Designing a minibinder against a RelE-like toxin

The target, a RelE-like protein of a Pseudomonadota toxin-antitoxin system: METKPITIVEIPAFLTAAGAIWTDEERAELIDYVARNPESGNVIPGTGGVRKLRWGRAGIGKRGGARVIYFYYRTDAPIYMLSAYAKAANVDLTPDQKKQVTKLTAILKEHHAVKGD

The starting binder, 94 residues long: MKLEELEKINRELKEKLKEIAKKEGVEPTETFSIGGIKFKITPRKGDFYPFIMFFDDKLDEEALEIIIKIADKANEILRKYPYLKNPIPLKKKR

The site spanned the target's N-terminal strand, Ile6 to Glu10, and flanking helices. A binder strand ran alongside it, while a binder helix lay across target Leu104, Ile107, Leu108 and Pro78. All structures and binding effects here were computed, and none was tested experimentally.

The first candidate combined Ile52Ser, Phe55Lys and Tyr83Phe. Ile52 had touched target Glu10 and Phe55 target Val9, while Tyr83 had no regular partner. The predicted effect was strongly negative. No reliable pose emerged, perhaps because the strand lost hydrophobic side chains.

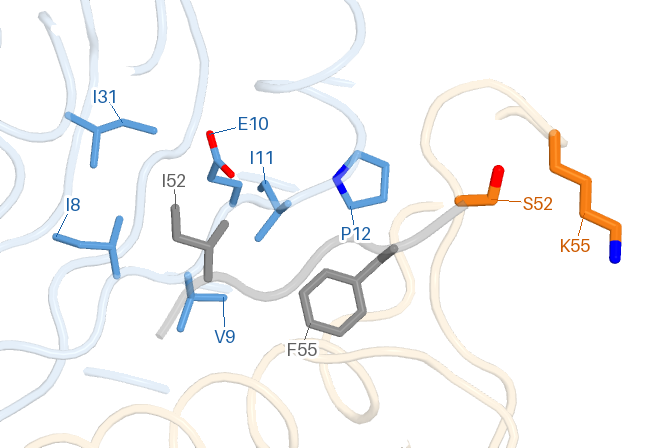
Phe55Lys and Ile52Ser near target Ile8 to Pro12, with old side chains gray, new ones orange and target residues blue. Each close-up shows one of several predicted models, with close polar atoms joined by dashes; a bond that most other predictions lack is treated as absent in the text.

Next came Phe51Ser, Asp72Phe and Tyr83Lys. Phe51's backbone had paired with target Ile8, and Asp72 had hydrogen-bonded to target His111. The predicted effect was neutral. Ser51 bonded to target Glu10 and Phe72 met target Pro78, His111 and His112, possibly offsetting the losses.

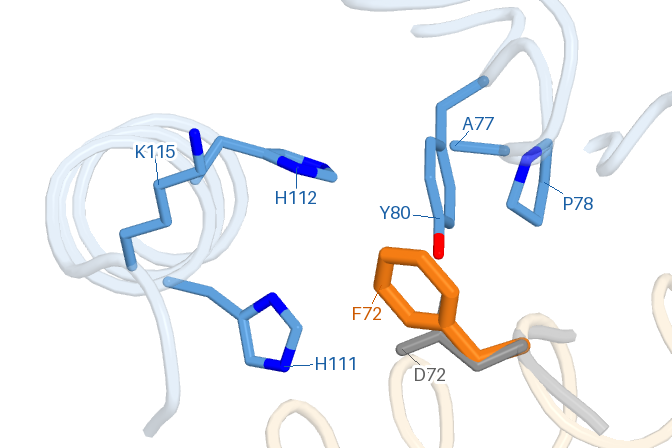
Asp72Phe beside target Pro78, His111 and His112.

Tyr49Phe, Met53Phe and Lys69Gly followed. Tyr49 had grazed target Pro5 and Ile6, Met53 had touched target Val9 and paired with Glu10, and Lys69 had no partner. Together they had a negative predicted effect. The binder could not be placed reliably, leaving the cause unclear.

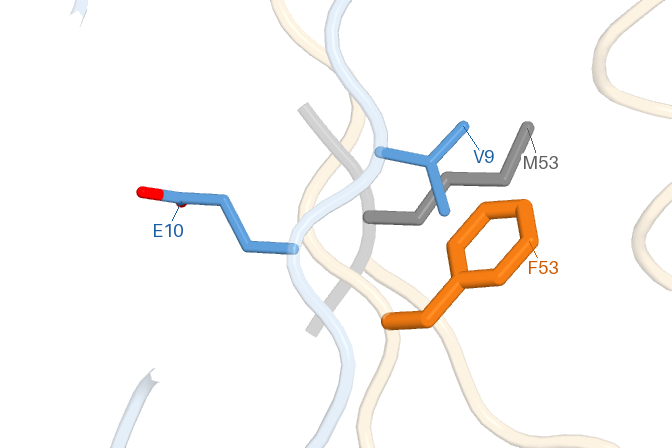
Met53Phe beside target Val9 and Glu10.

Another candidate carried Asp47Pro, Pro50Leu and Glu65Lys. Asp47 had formed a salt bridge with target Arg36, Pro50 had skimmed the target strand, and Glu65 had touched target Ile107. The predicted effect was positive, and this became the baseline. Pro47 met target Ala35, Lys65 kept Ile107, and Leu50's contacts remained light. Leucine supplies the backbone NH that proline lacks, which may have favored strand pairing, though no substitution was isolated.

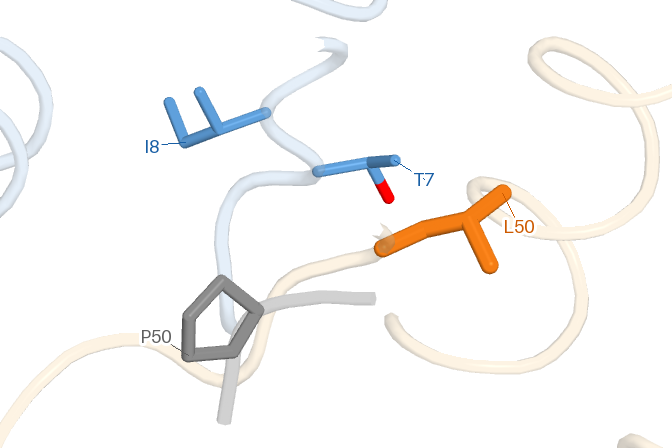
Pro50Leu beside target Thr7 and Ile8.

Phe51Val altered a strand residue that now rested against target Glu10. Its predicted effect was large and positive, making it the baseline. Val51 kept that contact, but the pose shifted: binder Arg44 gained a salt bridge to target Asp32, Gly46 a backbone hydrogen bond to target Arg36, and Tyr49 contact with target Ile6. A smaller, strand-favoring side chain probably let the binder seat better.

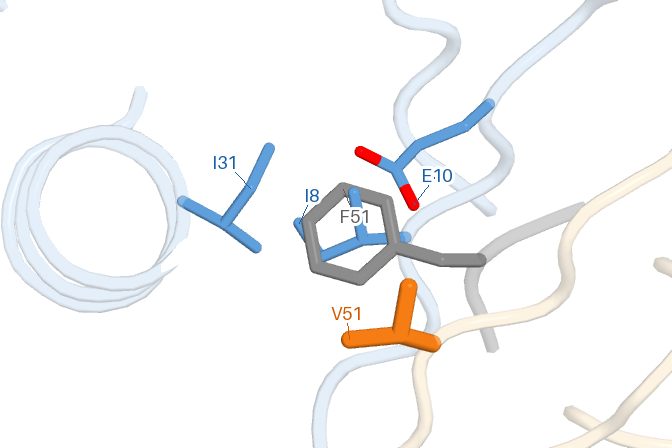
Phe51Val among target Ile8, Glu10 and Ile31.

Met53Trp, Ala74His and Asn75Ser were tried together. Met53 had touched target Glu10 and Leu15, Ala74 had brushed target Thr7, and Asn75 had hydrogen-bonded to Thr7 and the target's Asp76 backbone. The predicted effect was sharply negative. Although His74 and Ser75 bonded to Thr7, Trp53 lost Glu10, and a shifted pose broke the binder's Arg44 salt bridge and Gly46 hydrogen bond. Added bulk may have displaced the binder.

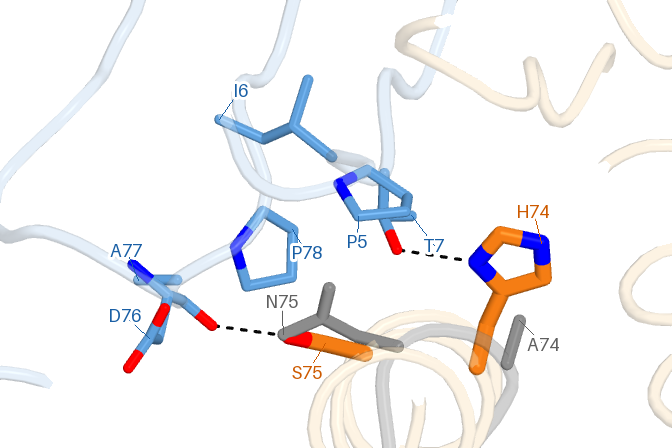
Asn75Ser and Ala74His near target Thr7, Asp76 and Pro78.

Ile68Lys replaced a helix residue nestled among target Leu104, Ile107, Leu108 and His111. The predicted effect came out negative. Lys68 hydrogen-bonded to His111 but lost Leu104, and binder Arg44 again lost its salt bridge. Lysine seemed an imperfect replacement on this largely hydrophobic patch.

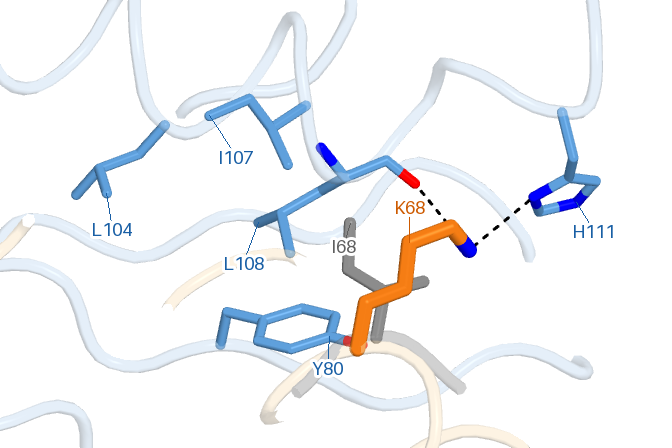
Ile68Lys among target Leu104, Ile107, Leu108 and His111.

The next candidate joined Tyr49Glu, Glu61Ala and Arg79Gly. Tyr49 had covered target Ile6, Ile8, Ile31 and Ala35 and hydrogen-bonded to Asp32. Glu61 had grazed target Lys103 and Ile107, and Arg79 had touched target Asp76. Here the predicted effect was negative. Glu49 gave up the hydrophobic contacts and placed its charge beside Asp32, a plausible repulsion, though the other substitutions also trimmed contacts.

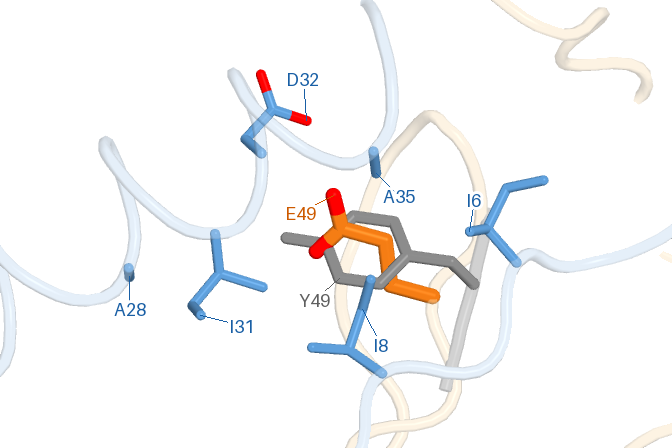
Tyr49Glu near target Ile6, Ile31, Asp32 and Ala35.

Phe54His changed a residue that lay against target Val9 and paired its backbone with Glu10. This had a strongly negative predicted effect. His54 held no lasting contact, the pose moved, and binder Gly46 and Tyr49 lost their hydrogen bonds. The hydrophobic ring apparently helped anchor the strand.

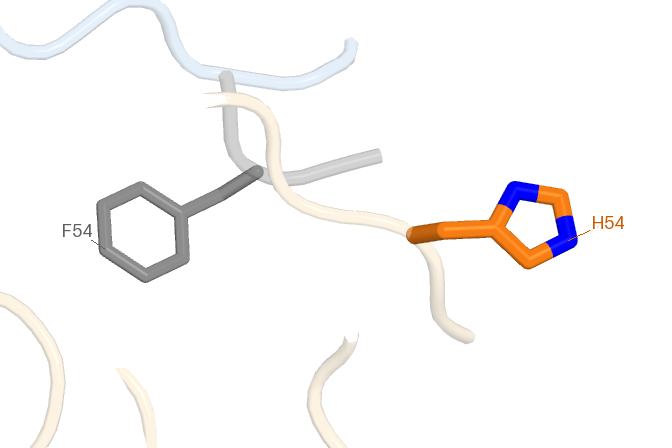
Phe54His, with no target residue close enough to be drawn.

Ile20Met, Asp57Asn and Pro82Glu involved peripheral positions, of which only Asp57 had even brushed the target, at Gln100. The predicted effect was positive, and all were carried into the baseline. Glu82 reached target Pro5, while binder Arg44, Pro47 and Glu61 gained contacts and others faded. Removing a helix proline may have helped, but the contacts singled out no cause.

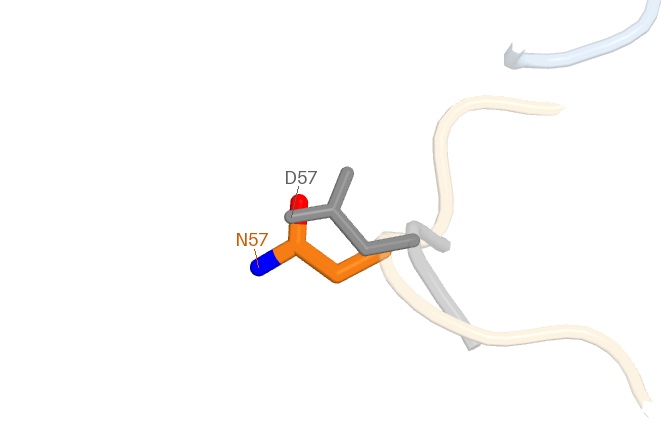
Asp57Asn, with no target residue within drawing range.

Ala71Leu enlarged a helix residue facing target Pro78. Its predicted effect was negative. Leu71 reached target Val9 and Tyr80 instead, and binder Asn75 lost its hydrogen bond to target Thr7, suggesting that the extra bulk nudged the helix.

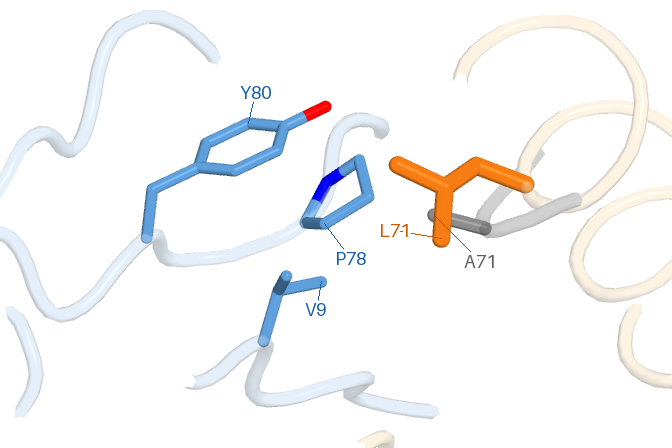
Ala71Leu among target Val9, Pro78 and Tyr80.

Pro47Thr, Leu59Phe and Leu64Ala came next. Pro47 had touched target Thr3 and Arg36, Leu59 target Pro12, and Leu64 target Leu104 and Ile107. A large negative effect was predicted. Thr47 lost its partners, Phe59 moved to target Gln100 and Leu104, and Ala64 scarcely reached the target helix. Lost packing at any of these positions could have contributed.

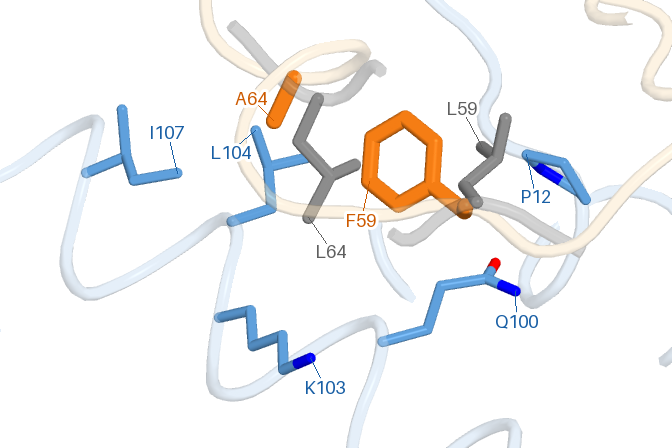
Leu59Phe and Leu64Ala near target Pro12, Gln100, Leu104 and Ile107.

Ile68Lys returned with Lys23Ser and Phe39Tyr, both away from the interface. In this baseline Ile68 touched target Ile107 and Leu108. The predicted effect was negligible. Lys68 bonded to the target's Leu108 backbone and lay along Glu110 and His111, so its cost may have depended on the surrounding design.

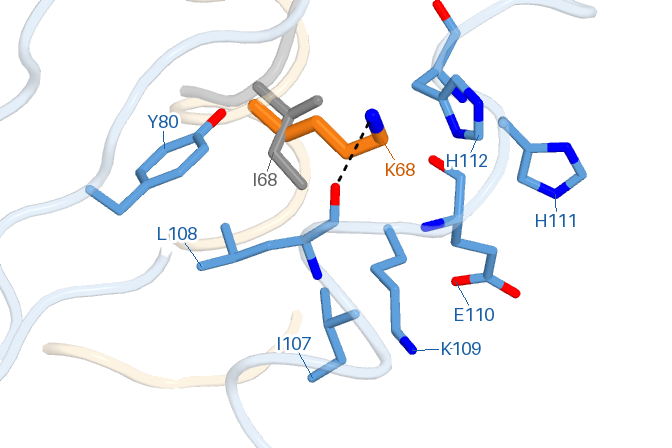
Ile68Lys near target Leu108, Glu110 and His111.

Pro47Asp, Asp56Tyr and Ala71His were then combined. Pro47 had met target Thr3 and Arg36, Asp56 had skimmed target Pro12, and Ala71 had faced target Pro78. The predicted effect was heavily negative. No dependable pose was found; crowding at binder position 71 was one possible cause, as with leucine.

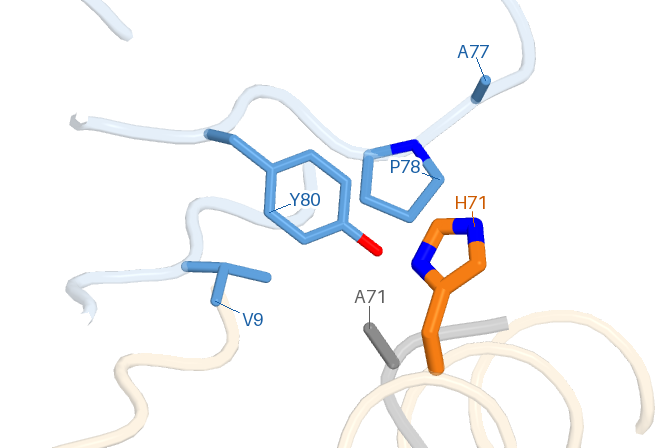
Ala71His beside target Val9, Pro78 and Tyr80.

Leu59Ile swapped isomers in the loop touching target Pro12. The predicted effect was essentially nil. Ile59 kept Pro12 and added target Gln100, so either aliphatic shape seemed to serve.

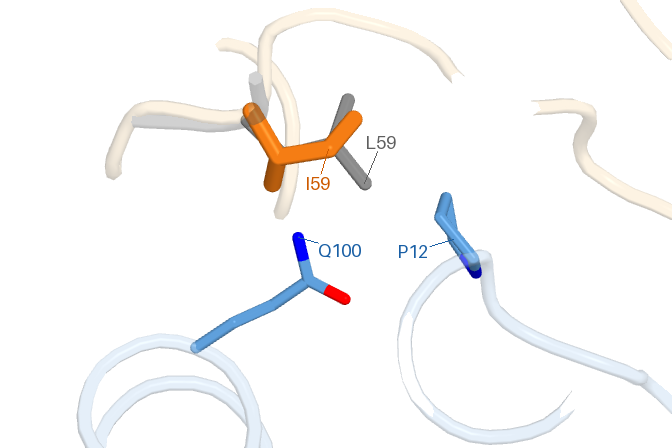
Leu59Ile beside target Pro12 and Gln100.

Met20Leu, Leu50Pro and Arg79Lys made up another candidate. Met20 had no partner, Leu50's backbone had paired with target Ile6 and Ile8, and Arg79 had touched target Pro5 and Asp76. The predicted effect was very negative. Pro50 kept the Ile8 pairing but lost Ile6, consistent with its missing NH, though Lys79 also lost most of its contact.

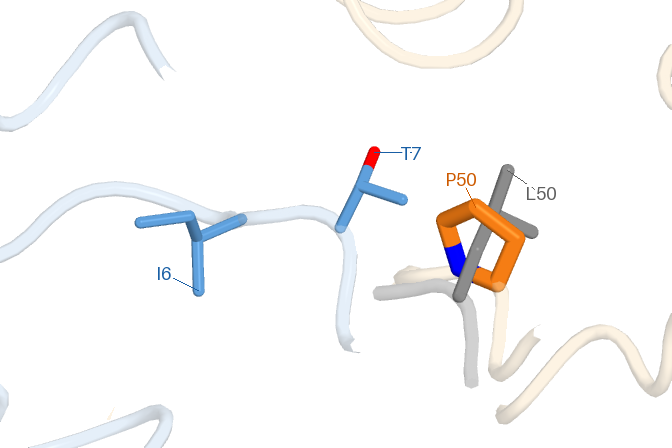
Leu50Pro beside target Ile6 and Thr7.

The best design therefore carried Ile20Met, Asp47Pro, Pro50Leu, Phe51Val, Asp57Asn, Glu65Lys and Pro82Glu. It was predicted to be far better than the start, with a confidently modeled interface.

Its sequence: MKLEELEKINRELKEKLKEMAKKEGVEPTETFSIGGIKFKITPRKGPFYLVIMFFDNKLDEEALKIIIKIADKANEILRKYEYLKNPIPLKKKR

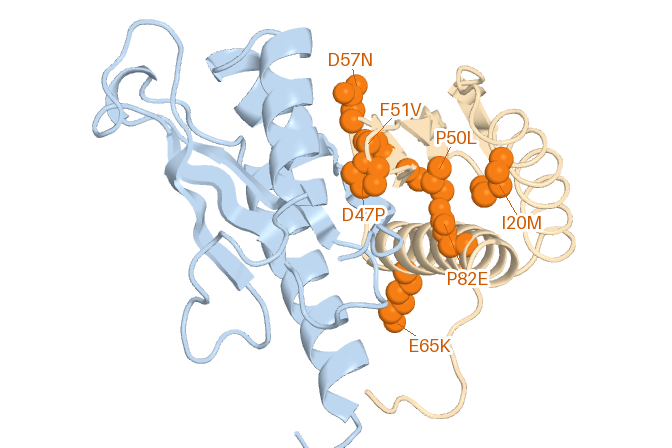
The final complex, with the target pale blue, the binder pale orange and side chains differing from the start as orange spheres.

Overall, the predictions favored a binder strand pairing through residues 50, 52 and 54 with target Ile6, Ile8 and Glu10. The clearest side-chain preferences were valine over phenylalanine at binder position 51 and phenylalanine over histidine at 54, against target Val9. Binder Tyr49 supplied a ring and hydrogen bond near target Asp32, with which binder Arg44 formed a salt bridge.

Elsewhere on the binder, the models favored aliphatic residues at 59 for target Pro12 and at 64 and 68 for the target helix around Ile107, a small residue at 71, and a hydrogen-bonding one at 75 for target Thr7. They argued against bulk at 71 and, less firmly, lysine at 68. Proline at 50, glutamate at 49 and aromatics at 53 also looked best avoided, although these were tried only alongside other substitutions.